# Mutating a minibinder against a bacterial four-helix bundle protein

The starting design is an 81-residue helical minibinder that lies against the helices of its target, a bacterial four-helix bundle protein.

Target sequence: MQNLRNDLSERLLEFAANTIKLGARLGRTAAGRHVAGQLMRSGTSSGANYEEACGAESRPDFIHKLQIVLKEVKEPLYWLRLIQKASLIHPADQNLSALLQEATELANIVAKSIITARTPR

Starting binder sequence: SDNVTPASLELLAQANAKHEALLQAVASGEDGLTERSKKVAAEIKALAEEAKGSKKINAKIKSVLRQVPVLGRALKIVESQ

The binder's first helix uses His19, Leu23, Val26 and Ala27 to cover target Arg33, Met40 and Arg41. Its third helix lays Val70, Leu71, Ala74, Leu75, Ile77 and Val78 across a largely nonpolar surface that includes target Leu13, Ala16, Ala17, Ile20, Thr44 and Ala48. Binder Arg66 and Arg73 form salt bridges with target Glu52 and Glu51, respectively.

All structures and outcomes here are computed, not measured. Each variant is made from the running best, initially the starting design, and mutations always refer to the binder.

## Glu50Lys, Pro69Lys and Val70Leu

How should this variant rank against the running best in binding the target?

Prediction: Above it, so it becomes the running best. Val70 touches target Thr44 and Ala48, and the longer leucine also reaches Leu13 and Gly47, plausibly filling the space better. Positions 50 and 69 make no steady contact before or after, and binder Gln24 loses its hydrogen bond to the target Arg33 backbone. No single mutation can take the credit.

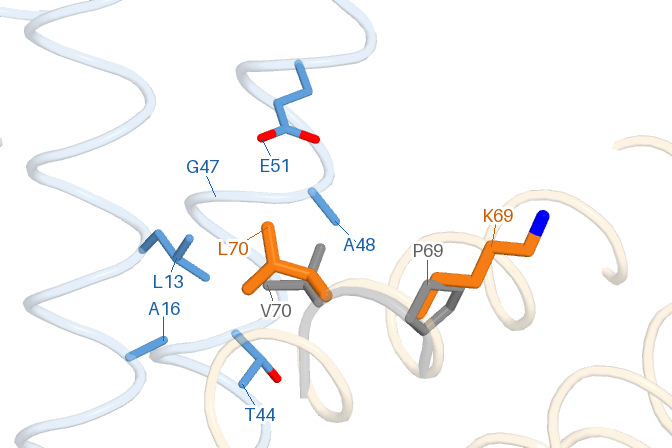
Val70Leu and Pro69Lys with target Leu13, Thr44 and Ala48, showing old side chains in gray, new ones in orange and target residues in blue. These views use one predicted model apiece and draw its polar contacts as dashes; the discussion ignores those that don't recur across predictions.

## Asp2Asn, His19Arg and Ser63Glu

Do these mutations improve binding to the target?

Prediction: No, they are roughly neutral and are not kept. Arg19 only grazes target Arg41, as the histidine does, while positions 2 and 63 remain without steady contacts.

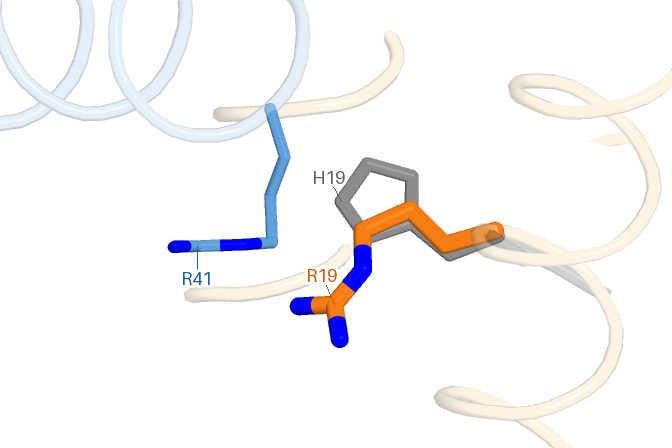
His19Arg beside target Arg41.

## Ala13Asp, Ala42Lys and Lys60Ala

What is the expected binding outcome of these mutations?

Prediction: Probably unchanged binding, and the running best stays. None of these positions holds a contact with the target in either form, which likely explains why their charges matter little.

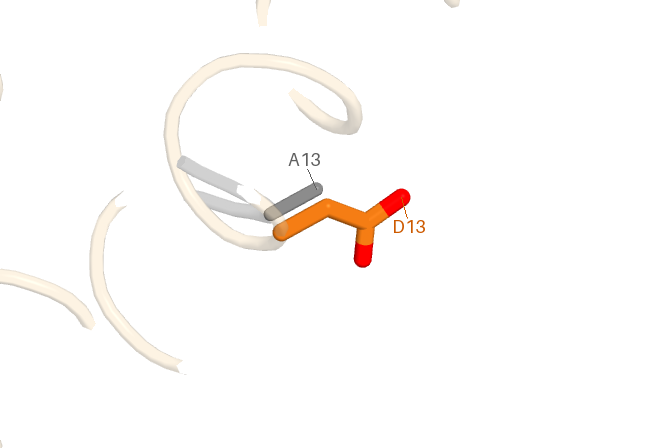
Ala13Asp, with no target residue near enough to draw.

## Ser28Glu, Leu75Met and Val78Ile

How do these mutations alter the way the binder recognises the target?

Prediction: Recognition worsens, and the variant is dropped. Met75 still rests on target Ile20, and Ile78 keeps valine's partners, target Ala17, Ile20 and Lys21. Binder Glu28 even gains a salt bridge to target Arg28. The contacts do not explain the decline.

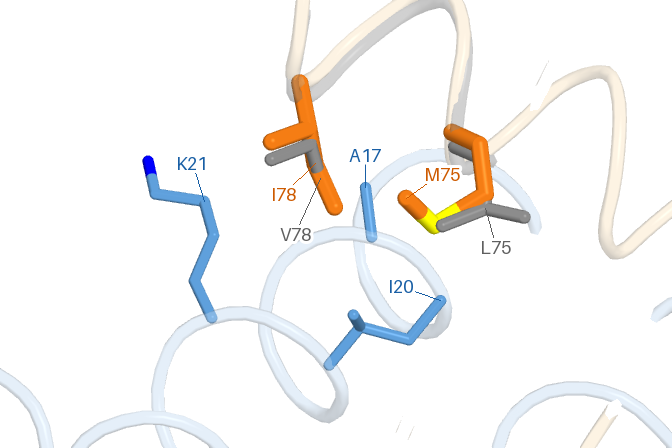
Val78Ile and Leu75Met with target Ala17, Ile20 and Lys21.

## Ala27Asp, Arg66Gln and Gln67Glu

Where should this variant rank against the running best?

Prediction: Level with it, so nothing is carried forward. Asp27 turns a light touch into a salt bridge with target Arg33, and Glu67 adds a hydrogen bond to target Ser45. However, the bridges to target Glu51 and Glu52 disappear, and binder Leu71 leaves target Ile20. Gains and losses may cancel.

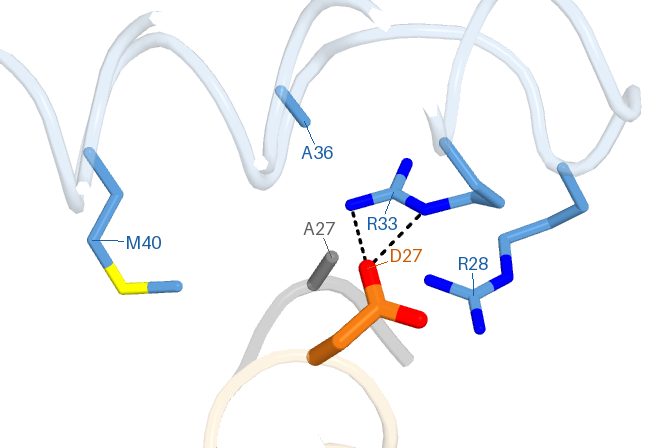
Ala27Asp with target Arg28, Arg33 and Met40.

## Leu71Lys, Leu75Val and Gln81Asn

Does this combination improve binding?

Prediction: No, it makes binding much worse and is discarded. Both leucines cover target Ile20. Lys71 gives that up while hydrogen-bonding to target Thr44, and the shorter Val75 hardly reaches Ile20. Asn81, like the glutamine, just brushes target Lys21. Weaker nonpolar packing is the likely cost.

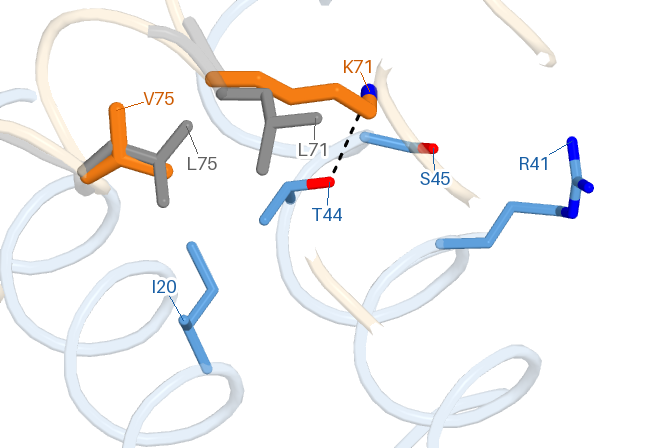
Leu71Lys and Leu75Val with target Ile20 and Thr44.

## Leu23Lys, Leu70His and Ala74Met

What binding outcome is expected from these mutations?

Prediction: Probably greatly diminished binding, and the running best stands. The variant cannot be placed reliably on the target, so its contacts are unknown. Polar groups replace two interface leucines, and methionine may crowd the spot where Ala74 meets target Ala16 and Ala17.

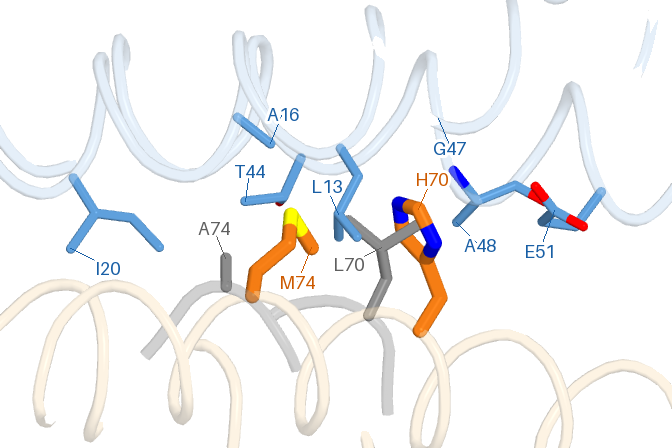
Leu70His and Ala74Met with target Leu13, Ala16 and Thr44.

## Leu70Trp, Leu75Met and Ile77Ser

How does this combination alter recognition of the target?

Prediction: Recognition worsens sharply, and the variant is set aside. Trp70 reaches target Leu12 and Glu51 but leaves Thr44. Met75 only skims target Ile20, and both Ser77 and binder Arg73 lose target Leu13. The bulky ring may hold the helix away, while serine offers little nonpolar surface.

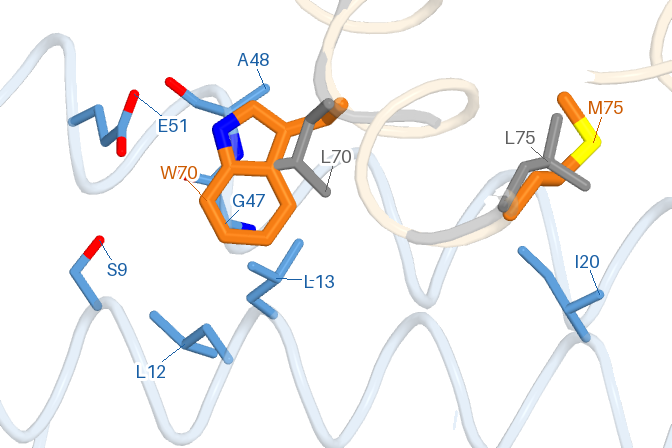
Leu70Trp and Leu75Met with target Leu12, Leu13, Ile20 and Glu51.

## Leu23Ile, Leu70Val and Arg73Lys

How should this variant rank in binding the target?

Prediction: Level with the running best, which stays. Ile23 keeps target Met40 and Arg41 and adds Gly37. Val70 gives up target Leu13 and Gly47, and Lys73 loses the bridge to target Glu51, while binder Glu20 gains one to target Arg41. These conservative swaps seem tolerable together, which cautions against crediting Leu70 alone for the earlier gain.

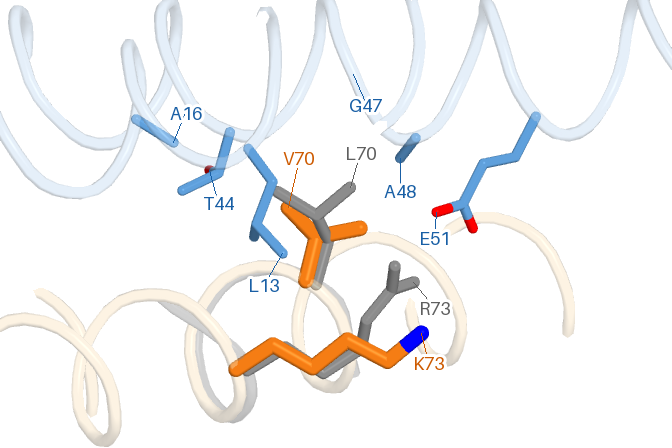
Leu70Val and Arg73Lys with target Leu13, Gly47 and Glu51.

## His19Arg, Glu20Asp and Gln67Ala

Do these mutations improve binding to the target?

Prediction: Yes, and this variant becomes the running best. Arg19 now packs against target Arg41, which Asp20 lightly touches. Ala67 trades glutamine's packing on target Ser45 for glancing contact with Thr44, Ser45 and Ala48, and binder Gln24 regains its bond to the target Arg33 backbone. His19Arg appeared earlier in a neutral variant, so the gain may depend on its companions, perhaps through a closer fit.

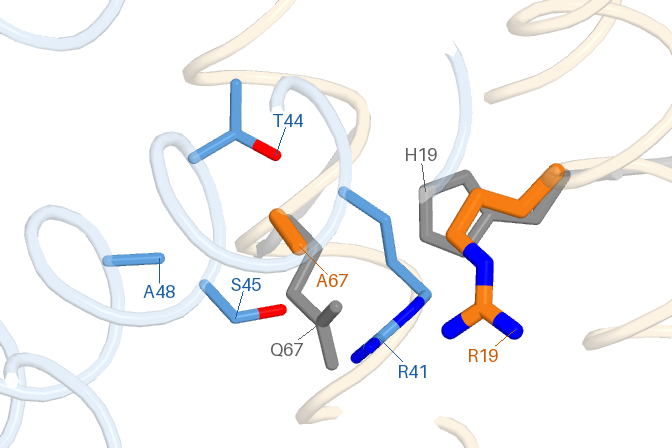
Gln67Ala and His19Arg with target Arg41, Ser45 and Ala48.

## Leu70Asn, Arg73Phe and Ile77Leu

What is the expected binding outcome of this combination?

Prediction: Probably far weaker binding, so it is not kept. Asn70 hydrogen-bonds to the target Thr44 backbone but loses Leu13 and Gly47. Phe73 stays on target Leu13 yet cannot form a salt bridge with Glu51. Leu77 keeps isoleucine's contacts and adds target Glu14. Since the Glu51 bridge also vanished in neutral variants, polar Asn70 is the stronger suspect.

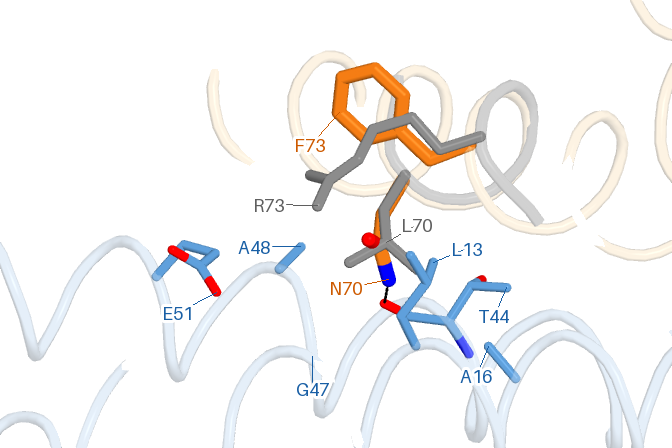
Leu70Asn and Arg73Phe with target Leu13, Thr44 and Glu51.

## Leu23Asn, Arg66His and Ala67Arg

How do these mutations affect recognition of the target?

Prediction: Recognition becomes much worse, and the running best holds. His66 exchanges the salt bridge with target Glu52 for a hydrogen bond to Glu51, and Arg67 bonds to target Ser45 and Asn49. Asn23 retains only target Met40, and the first helix loses its hold on target Arg33 and Arg41. The new bonds apparently cannot make up for that.

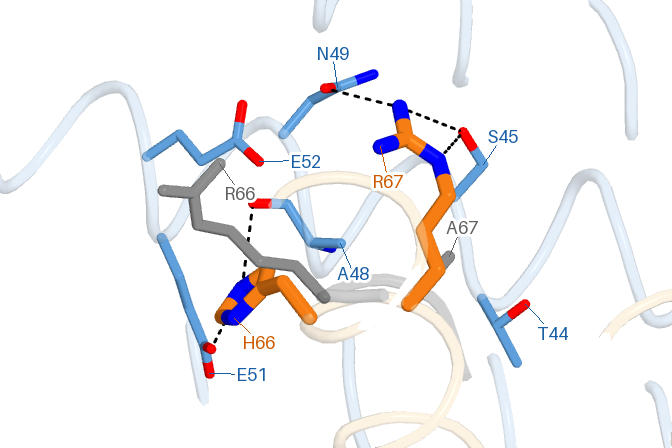
Arg66His and Ala67Arg with target Ser45, Asn49, Glu51 and Glu52.

## Ala67His, Ala74Asn and Ile77Tyr

Where should this variant rank against the running best?

Prediction: Far below it, and it is dropped. No dependable bound arrangement emerges. Each replacement is larger and more polar, and Asn74 and Tyr77 may fit poorly on the nonpolar patch formed by target Leu13, Ala16 and Ala17.

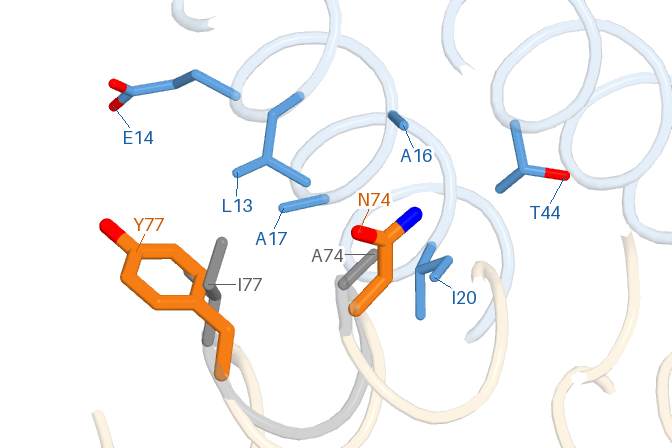
Ala74Asn and Ile77Tyr with target Leu13, Ala16 and Ala17.

## Val26Ile, Leu71Ala and Ala74Ile

Does this set of mutations improve binding?

Prediction: No, it makes binding far worse and is discarded. The modelled placement is too uncertain to give contacts. Val26Ile is a modest change beside target Met40, but Ala71 removes the side chain covering target Ile20 and Thr44, and Ile74 adds bulk against target Ala16 and Ala17. Preserving nonpolar character seems insufficient without the matching shape.

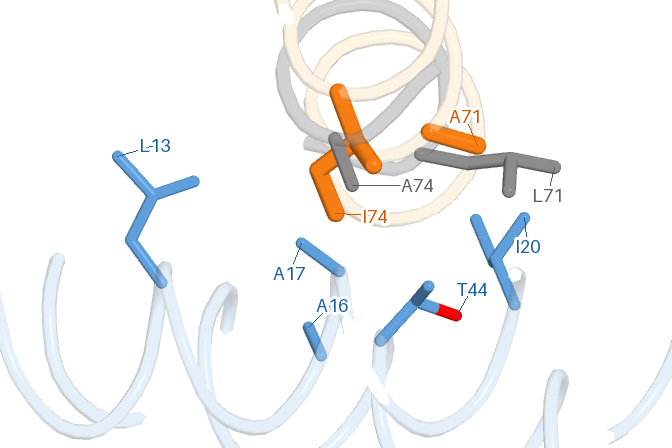
Ala74Ile and Leu71Ala with target Ala16, Ala17, Ile20 and Thr44.

## Asp20Asn, Ala74Val and Gln81Lys

What binding outcome is expected here?

Prediction: Probably greatly diminished binding, leaving the running best in place. Val74 shifts from target Ala16 toward Ile20, while binder Arg73 and Ile77 lose target Leu13 and binder Leu75 loses Ile20. Even valine may wedge the helices apart. Asn20 drifts from target Arg41, and Lys81 forfeits the hydrogen bond to the like-charged target Lys21.

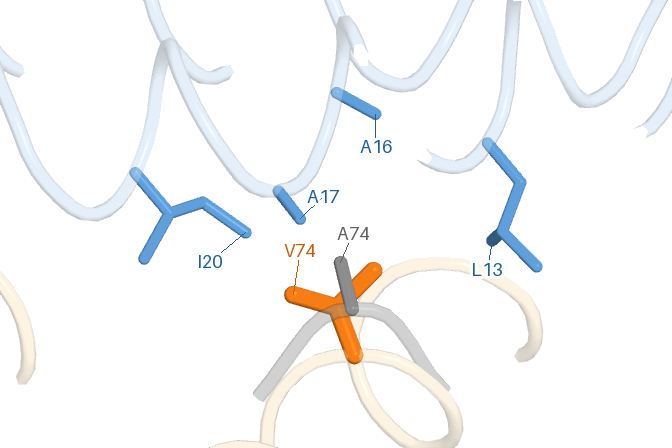
Ala74Val with target Leu13, Ala16, Ala17 and Ile20.

## Leu23Ile, Leu70Asn and Ile77Phe

How does this combination change recognition of the target?

Prediction: Recognition worsens greatly, and the variant is not kept. Ile23 makes the same contacts it made in a neutral variant. Asn70 again bonds to the target Thr44 backbone, and both it and Phe77 abandon target Leu13, a plausible cause of the decline. Links to target Lys21, Arg33 and Glu51 also go.

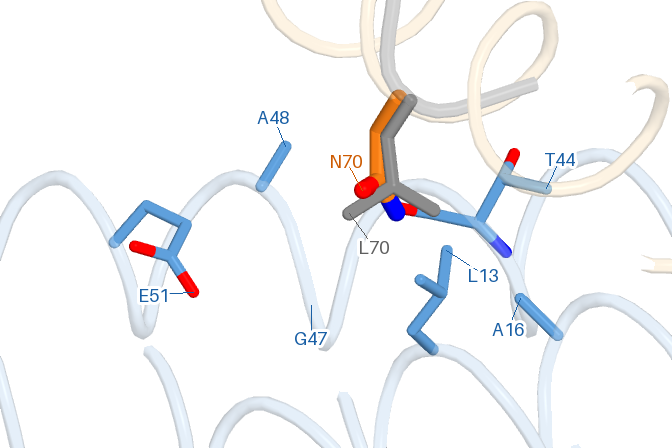
Leu70Asn with target Leu13, Thr44 and Ala48.

## Arg66Leu, Ala74Gly and Ile77Leu

How should this variant rank against the running best?

Prediction: Far below it, so it is set aside. Leu66 touches target Ala48 and Glu52 but loses the salt bridge, and Leu77 keeps only target Ala17. Gly74 makes just faint contact where alanine sat against target Ala16 and Ala17. Glycine may leave a gap and make the helix less stable.

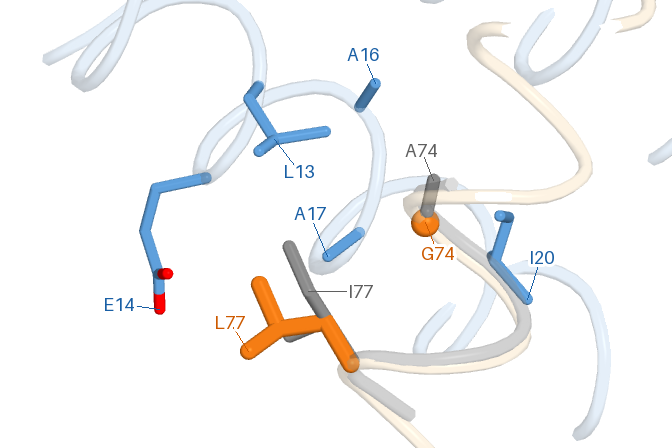
Ala74Gly and Ile77Leu with target Leu13, Ala16 and Ala17.

## Arg19Ala, Val26Ala and Leu70Arg

Do these mutations improve binding to the target?

Prediction: No, they make it much worse, and the running best stays. Ala19 loses target Arg41, although Ala26 still meets target Met40. Arg70 gains hydrogen bonds to target Ser9 and a salt bridge to Glu51, but leaves Thr44. These polar links probably fail to repay the lost packing and the cost of placing a charge in a nonpolar site.

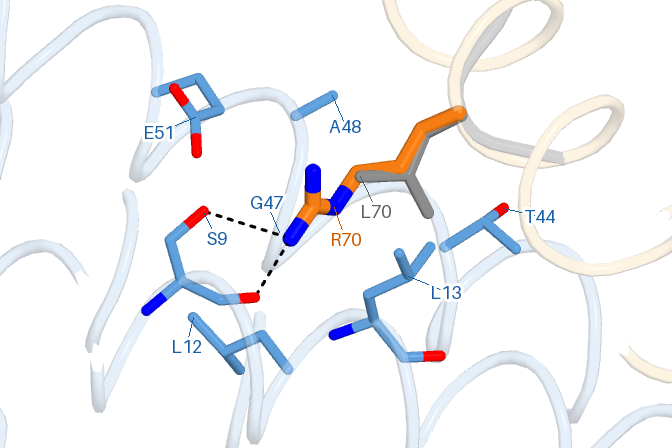
Leu70Arg with target Ser9, Leu13, Thr44 and Glu51.

## Arg19Leu, Leu71His and Gln81Glu

What is the expected binding outcome of these mutations?

Prediction: Probably far weaker binding, and the variant is dropped. Leu19 still lies against target Arg41, and Glu81 turns the hydrogen bond with target Lys21 into a salt bridge. His71 hydrogen-bonds to target Thr44 and the Met40 backbone but leaves Ile20. As with Lys71, polar contacts seem a poor substitute for leucine's fit.

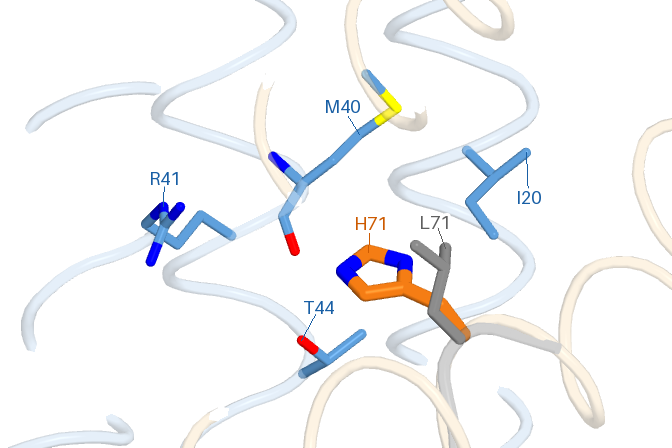
Leu71His with target Ile20, Met40 and Thr44.

## The resulting design

The best design overall carries His19Arg, Glu20Asp, Glu50Lys, Gln67Ala, Pro69Lys and Val70Leu. It is predicted to bind better than the start, with a confidently modelled interface.

Final binder sequence: SDNVTPASLELLAQANAKRDALLQAVASGEDGLTERSKKVAAEIKALAEKAKGSKKINAKIKSVLRAVKLLGRALKIVESQ

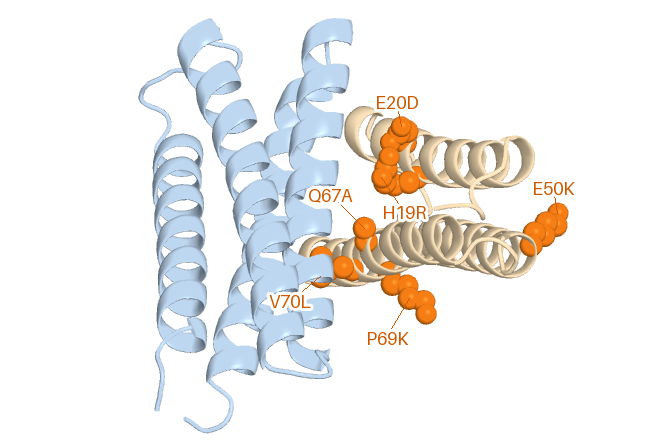
The final complex, with the target pale blue, the binder pale orange and side chains that differ from the start as orange spheres.

## What this target wants from a binder

Because mutations came in groups, individual preferences are inferences. The predictions favor a closely fitted nonpolar face on the binder's third helix: leucine or valine at 70 over target Thr44 and Ala48, leucines at 71 and 75 on target Ile20, isoleucine at 77 on target Leu13 and Ala17, and valine at 78. Alanine looks right-sized at 74, since every variant with a larger or smaller residue there is predicted to bind far worse.

On the first helix, they favor leucine or isoleucine at 23 against target Met40 and Arg41, supported by Val26. Arg19 and Asp20 beside target Arg41 do well in combination with a small Ala67. Binder Arg66, Arg73 and Gln81 suit the charged rim of target Glu52, Glu51 and Lys21, though the salt bridges can be lost with little net change.

The predictions disfavor polar or charged side chains at 23, 70 and 71, aromatic rings at 70 and 77, and extra hydrogen bonds or salt bridges gained at the expense of nonpolar packing.